How does a small protein grip a surface that is both oily and charged? This site on a DUF2625 family protein from Streptococcus mixes aromatic and aliphatic side chains with many acids and a few lysines. A binder, here a nanobody, must cover the nonpolar parts without stranding charges away from water. All structures and binding outcomes below are computed predictions, and none has been measured.

Target: MKNILIKFETSNNAIDYRIDNEELLNGDNCEDTFDVNSISEIFGYITINRYLKILGNDPNFGLKWANNIYGNSYDKTSLLVAYDIFGGLFVIKDYQFGGEQIWYFAPDTMNWENLEITYKSFIKWICTDEFSLFYSDFPIEYIYSQSIKIEKDEVLLIYPYLWSKEYKTGVPSINVIPFKELFELNQDIYRQL

Starting nanobody: QVQLVETGGGLVQAGGSLRLSCATSGFTSDIFLSGWYRQAPGKERELVASIFKGGRTNYADSVKGRFTISRDNAKNTISLEMNSLKPDDTAVYYCNIYLSSDLTDSNWGQGTQVTVSS

Numbering is sequential along each chain and follows no antibody scheme. Each mutant is built on, and compared with, the template, meaning the best design so far.

Q: What does p.Phe52Thr do to affinity for the target?

A: It is predicted to lower it sharply. The binder's Phe52, in CDR2, rests against the target's Trp125, Leu133 and Phe134. Threonine is probably too small and polar to cover that patch, and the mutant has no reliable docked position.

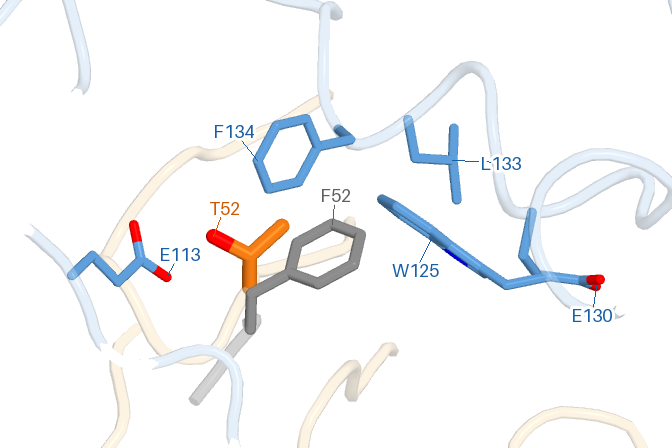
The p.Phe52Thr site near the target's Trp125, Leu133 and Phe134, with the old side chain gray, the new one orange and target residues blue. Dashes in these pictures mark polar contacts in a single prediction; the text counts only contacts that most of the models share.

Q: A basic question, but what do p.Ser100Phe and p.Thr104Leu together do to affinity?

A: They greatly reduce predicted affinity. In CDR3, Ser100 only grazes the target's Glu116, Ile117 and Ser121, while Thr104 leans on its Lys124. The larger replacements may crowd the interface, but no convincing complex emerges to show which is responsible.

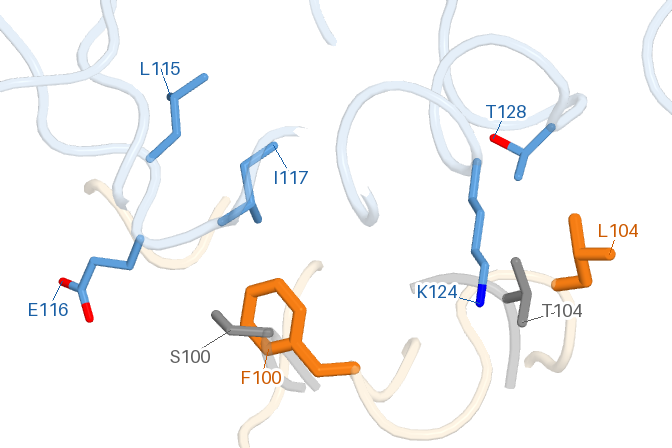
The p.Ser100Phe and p.Thr104Leu sites with the target's Glu116, Ile117 and Lys124.

Q: Is p.Phe32Leu a gain-of-affinity substitution?

A: No, predicted affinity falls steeply. Phe32 in CDR1 covers the target's Leu115, Ile117 and Trp125, and with leucine the binder's placement becomes uncertain. Since leucine is also hydrophobic, the ring's size or flatness probably matters.

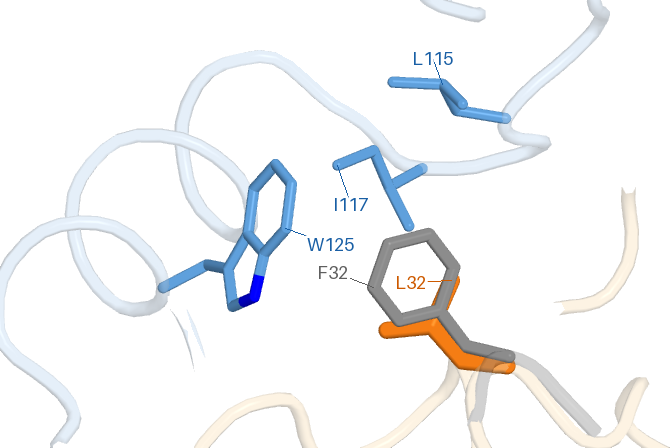
The p.Phe32Leu mutant overlaid on the template's pose, near the target's Leu115, Ile117 and Trp125.

Q: How does the mutant with p.Asp30Gly and p.Arg56Phe compare with the template?

A: It falls far short in predicted affinity. Asp30 in CDR1 sits near a like charge, the target's Glu116. Arg56 in CDR2 forms salt bridges with the target's Asp108 and Glu113 and touches its Phe134. Losing those bridges may outweigh any relief from repulsion, though the mutant docks too uncertainly to tell.

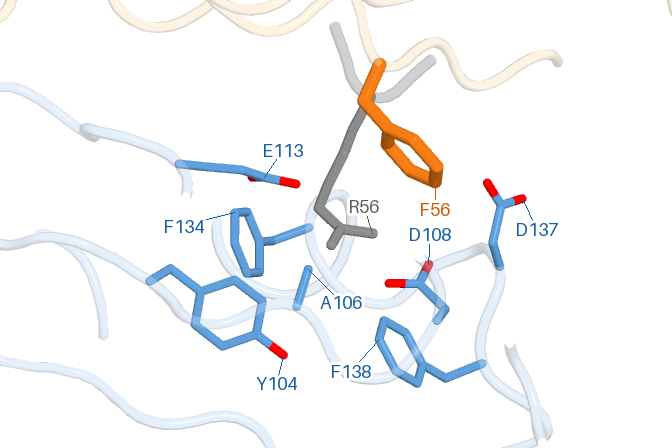
The p.Arg56Phe site overlaid on the template's pose, near the target's Asp108, Glu113 and Phe134.

Q: Does p.Thr104Tyr affect how the binder binds?

A: It seems to: predicted binding weakens. Tyrosine keeps threonine's contact with the target's Lys124 and also reaches its Lys7, but the binder's Leu103 leaves the target's Ile117. The bulky ring may gain its extra contact by displacing part of CDR3.

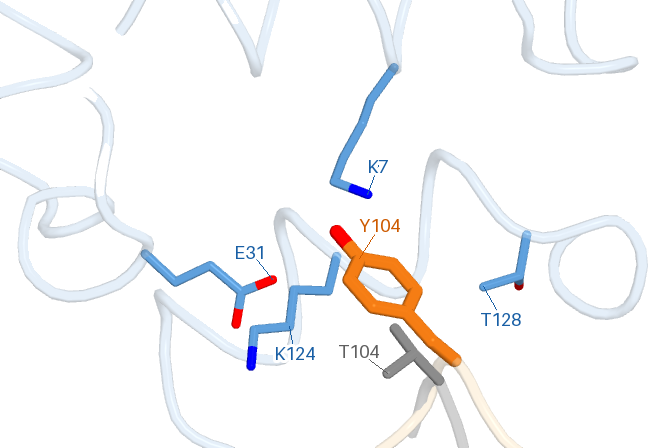
The p.Thr104Tyr site with the target's Lys7 and Lys124.

Q: What do p.Asp30Asn and p.Arg56Asn do to affinity?

A: Together they are predicted to lower it greatly. Neutral amides remove both the repulsion from the target's Glu116 and the salt bridges to its Asp108 and Glu113. No dependable complex results, and neither substitution can be blamed alone.

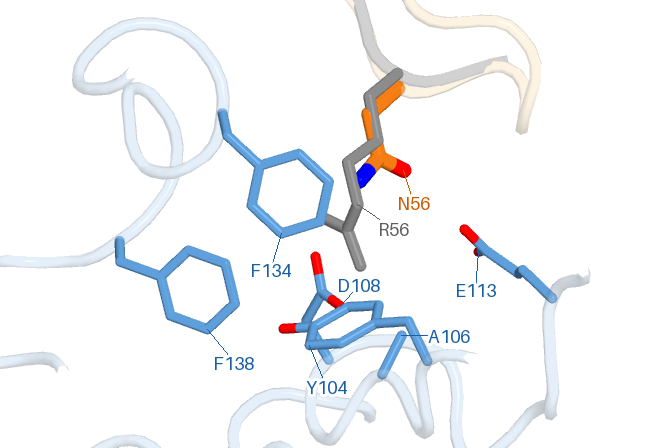
The p.Arg56Asn site with the target's Asp108, Glu113 and Phe134.

Q: And what does p.Tyr98His do to affinity?

A: It leaves predicted affinity about the same. Tyr98 in CDR3 both lies against the target's Glu130 and hydrogen bonds to it. Histidine keeps only the packing, suggesting that this hydrogen bond adds little. The template keeps tyrosine.

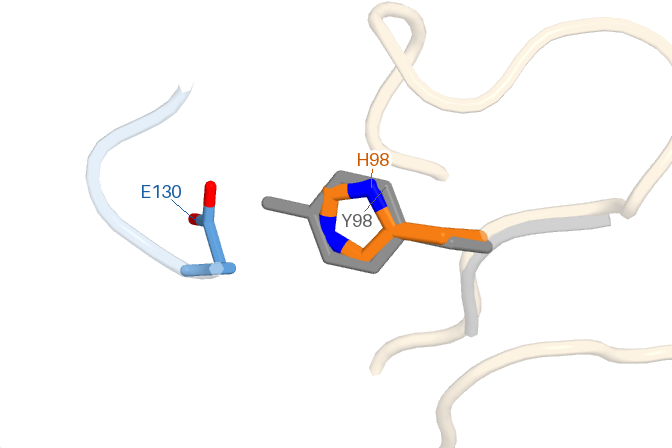
The p.Tyr98His site with the target's Glu130.

Q: Is p.Leu103Ile a gain-of-affinity substitution?

A: Yes, predicted affinity improves, and this mutant becomes the template. Leucine in CDR3 touches the target's Ile117, Ser121 and Trp125, whereas isoleucine touches Lys124 and Trp125. Elsewhere, the binder's Arg56 reaches the target's Phe138, and its Phe32 leaves the target's Leu115. Branching nearer the backbone may reseat the loop, but these exchanges do not clearly explain the gain.

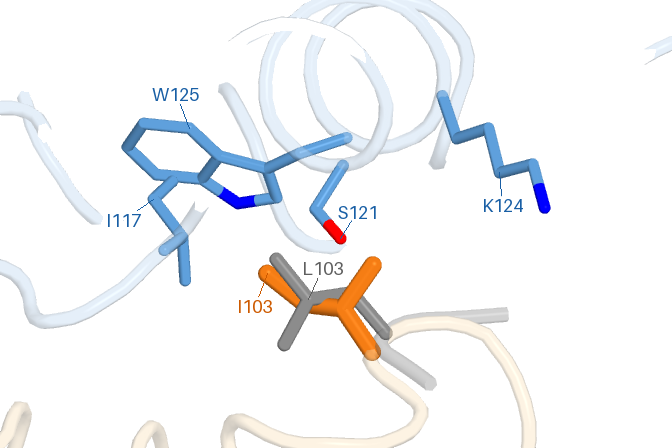
The p.Leu103Ile site with the target's Ile117, Ser121, Lys124 and Trp125.

Q: How does the p.Asp30Met mutant compare with the template?

A: It matches it closely in predicted affinity and is not kept. Methionine replaces repulsion from the target's Glu116 with packing against it, while the binder's Arg56 loses the target's Phe138. Either the effects cancel or the repulsion costs little.

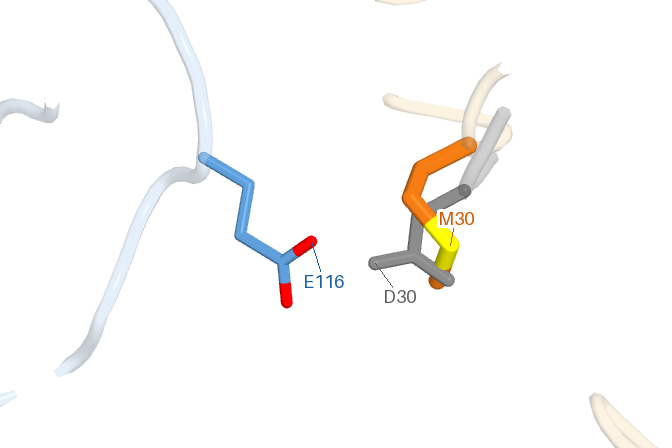
The p.Asp30Met site with the target's Glu116.

Q: Does p.Arg56Ile affect binding?

A: It seems to: predicted binding weakens drastically, with no credible docking. Arginine pairs with the target's Asp108 and Glu113 and lies against its Phe134 and Phe138. Isoleucine offers those acids neither charge nor hydrogen bonds, a likely source of the loss.

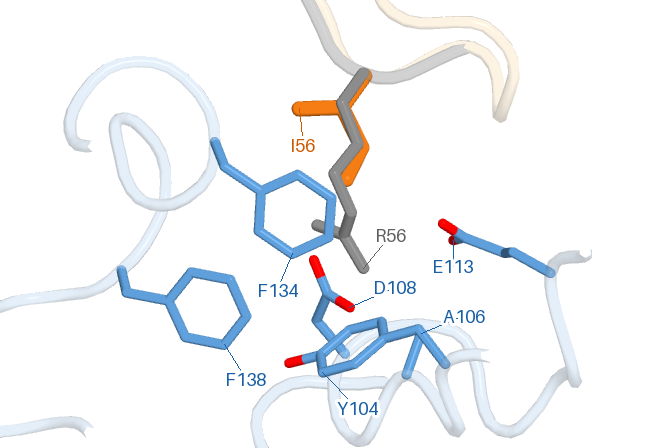
The p.Arg56Ile mutant overlaid on the template's pose, near the target's Asp108, Glu113, Phe134 and Phe138.

Q: What does p.Ile103Glu do to affinity?

A: It lowers predicted affinity sharply. Glutamate gives up isoleucine's contacts with the target's Lys124 and Trp125 and finds no lasting partner. The binder's Tyr98 shifts from the target's Glu130 to Trp125, and its Arg56 loses the target's Phe138. Another negative charge facing this acidic surface may unsettle CDR3.

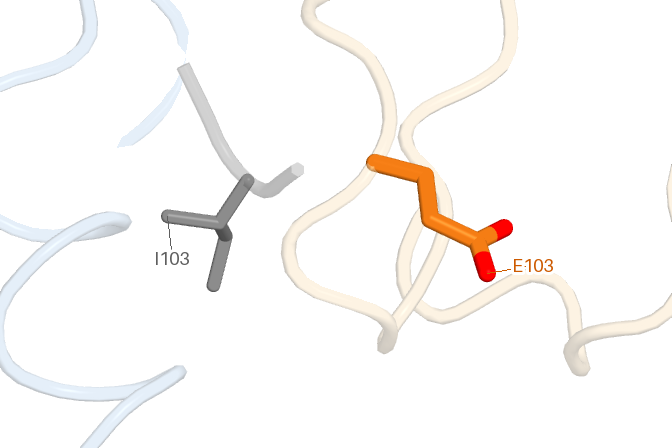
The p.Ile103Glu site with the template overlaid on the mutant's pose and no target residue near enough to draw.

Q: What about p.Gly54Tyr with p.Thr57Arg?

A: The pair greatly reduces predicted affinity. In CDR2, Gly54 just brushes the target's Glu113, whereas tyrosine lies against its Leu115 and Phe134. Arg57, like threonine, only skims the target's Ser136 and Asp137. These contacts do not explain the loss, though replacing glycine could strain the loop.

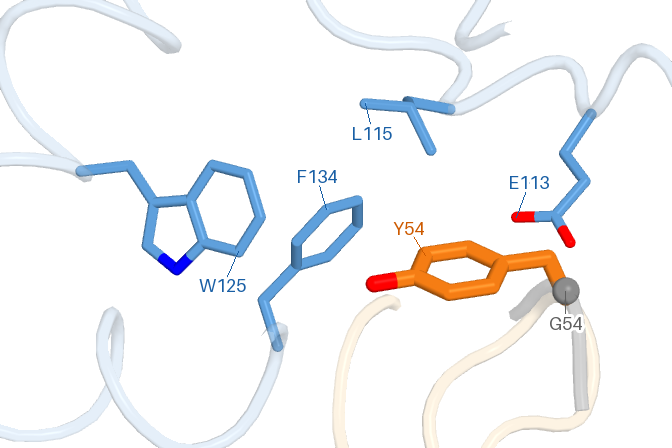
The p.Gly54Tyr site with the target's Glu113, Leu115 and Phe134.

Q: Is p.Leu33Ile with p.Arg56Gly a gain-of-affinity combination?

A: No, predicted affinity drops heavily, and the docking is unreliable. Leu33 in CDR1 rests on the target's Glu130, and isoleucine alters its shape. Glycine removes the whole side chain serving the target's Asp108, Glu113, Phe134 and Phe138. That is the bigger chemical change, but neither is tested alone.

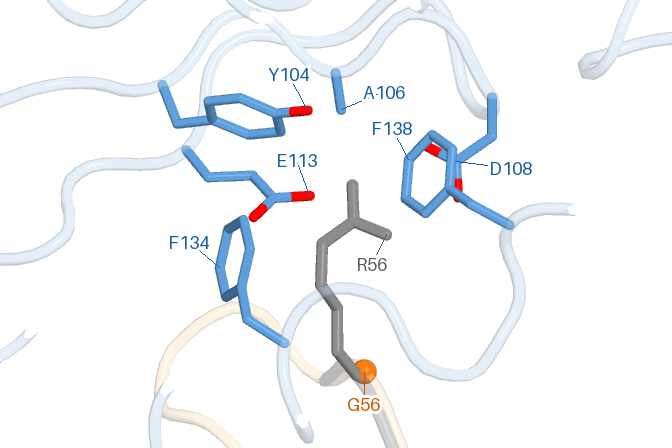
The p.Arg56Gly site overlaid on the template's pose, near the target's Asp108, Glu113, Phe134 and Phe138.

Q: How does the mutant with p.Phe32Leu and p.Tyr98Gln compare with the template?

A: It falls far short in predicted affinity and has no trustworthy pose. It gives up one ring on the target's Ile117 and Trp125 and another on its Glu130. The earlier loss with p.Phe32Leu alone could account for this, leaving glutamine's effect unknown.

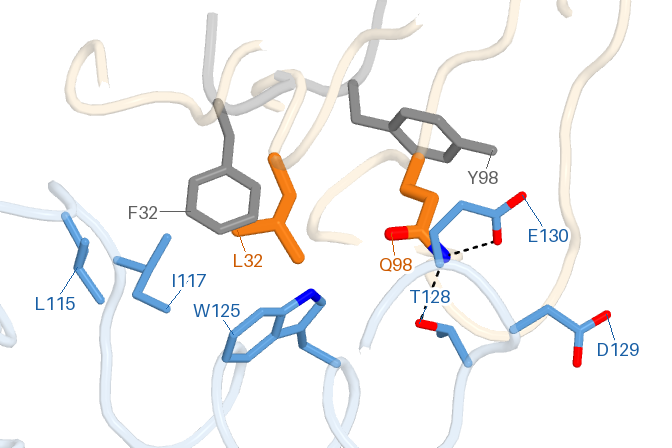
The p.Phe32Leu and p.Tyr98Gln sites with the target's Ile117, Trp125 and Glu130.

Q: Does p.Ile103Met affect binding?

A: It seems to: predicted binding weakens. Methionine keeps isoleucine's contacts with the target's Lys124 and Trp125 and adds Ser121, while the binder's Arg56 loses the target's Phe138. Extra reach here apparently does not help, though the contacts offer no clear cause.

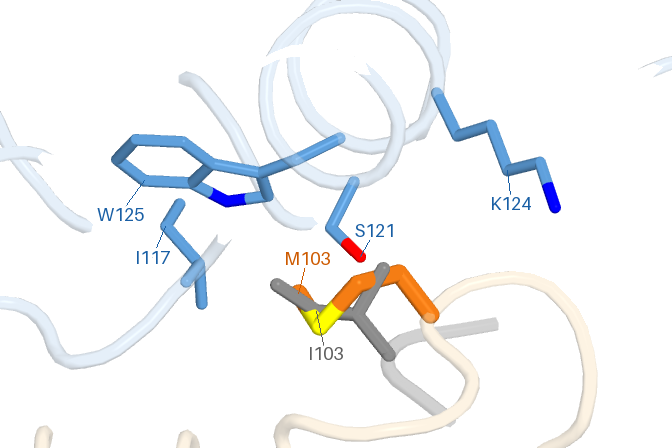
The p.Ile103Met site with the target's Ser121, Lys124 and Trp125.

Q: What do p.Tyr98Lys and p.Ile103Ser do to affinity?

A: They are predicted to raise it, and both enter the template. Lysine keeps the packing on the target's Glu130 and replaces tyrosine's hydrogen bond with a salt bridge. Serine gives up the target's Lys124 and Trp125, but the binder's Ser101 now touches the target's Ser121 and hydrogen bonds to its backbone. The binder's Lys53 trades a salt bridge with the target's Glu116 for a hydrogen bond to that residue's backbone, and Arg56 loses the target's Phe138. Charge pairing and a resettled CDR3 may both help, but their shares are unknown.

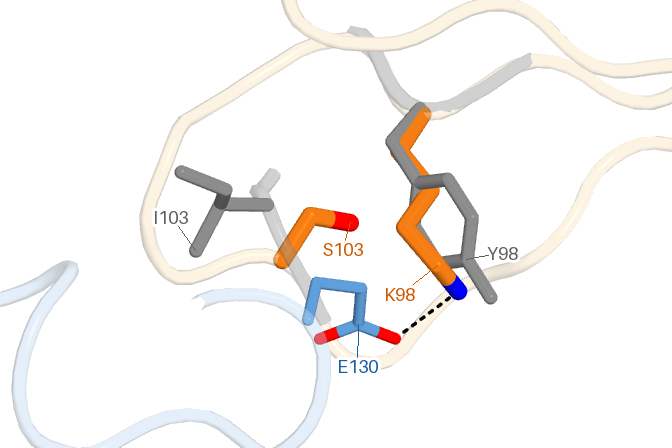
The p.Tyr98Lys and p.Ile103Ser sites with the target's Glu130, the template overlaid on the mutant's pose.

Q: What does p.Arg56Asn do to affinity on its own?

A: It raises predicted affinity and is carried forward. Asparagine gives up arginine's salt bridges and its contact with the target's Phe134, instead hydrogen bonding to Glu113 and touching Leu115. The whole binder shifts: Phe32 gains the target's Ser121 and Lys124, and framework Tyr37 hydrogen bonds to the target's Glu130. The binder's Phe52 leaves the target's Leu133, Lys53 loses its backbone hydrogen bond, and Lys98 loses its packing on Glu130.

A short polar side chain may permit this new fit while still satisfying the target's Glu113. The same substitution fared badly alongside p.Asp30Asn on the starting design, so context appears to matter.

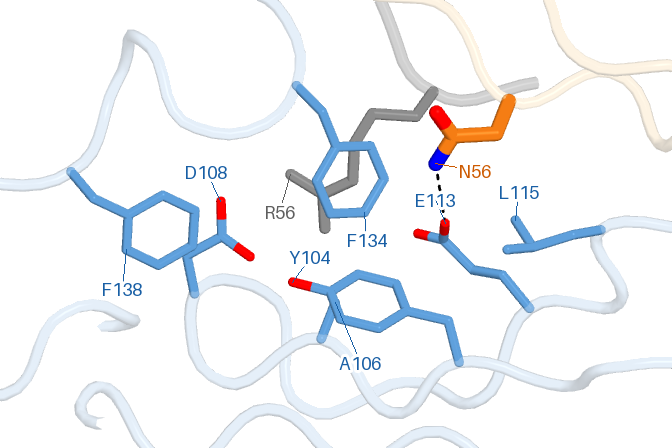
The p.Arg56Asn site with the target's Asp108, Glu113, Leu115 and Phe134.

Q: Is p.Gly54Asn with p.Asp102Asn a gain-of-affinity combination?

A: No, predicted affinity falls greatly. Gly54 makes a backbone-to-backbone hydrogen bond with the target's Leu115. Asparagine instead bonds to the backbone of the target's Asn114 and touches Leu115 and Glu116. In CDR3, Asn102 escapes repulsion from the target's Glu31 and Asp32 and packs against Glu31, but forfeits a salt bridge to Lys120. The binder's Phe52 and Asn58 both leave the target's Phe134, and Asn56 leaves its Leu115. A displaced CDR2 or the lost bridge could be responsible.

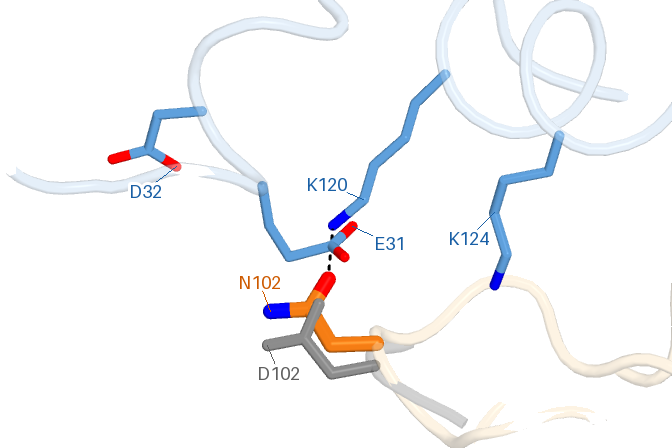
The p.Asp102Asn site with the target's Glu31, Asp32 and Lys120.

The best design carries p.Arg56Asn, p.Tyr98Lys and p.Leu103Ser. It is predicted to bind far better than the starting nanobody, with a confidently modelled interface.

Final nanobody: QVQLVETGGGLVQAGGSLRLSCATSGFTSDIFLSGWYRQAPGKERELVASIFKGGNTNYADSVKGRFTISRDNAKNTISLEMNSLKPDDTAVYYCNIKLSSDSTDSNWGQGTQVTVSS

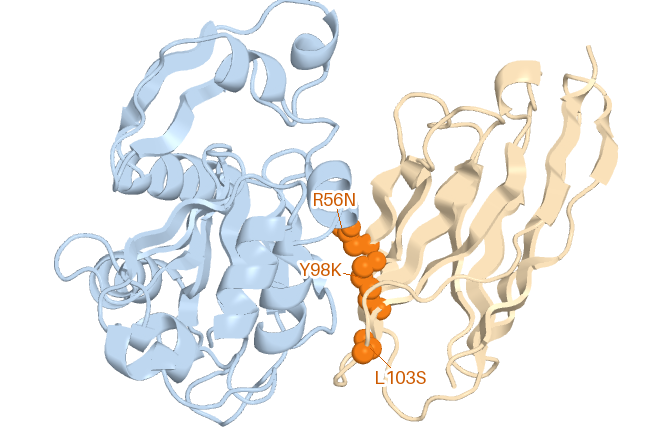
The final complex, with the target pale blue, the binder pale orange and side chains that differ from the start as orange spheres.

The predictions favor aromatic rings at binder positions 32 and 52. Phe32 covers the target's Ile117, Ser121 and Lys124, and Phe52 covers its Leu115, Ile117, Trp125 and Phe134. Around them, the favored design answers the target's Glu130 with Lys98 and Tyr37, its Glu113 with Asn56, and its Lys120 with Asp102. Backbone hydrogen bonds tie Gly54 to the target's Leu115 and binder residues 99 to 101 to its Lys124. Position 103 can be small and neutral, at least alongside Lys98.

The predictions disfavor smaller side chains at binder positions 32 and 52, isoleucine at 56, glutamate or methionine at 103, and tyrosine at 104. Keeping Gly54 also looks prudent, although it is only ever replaced in double mutants.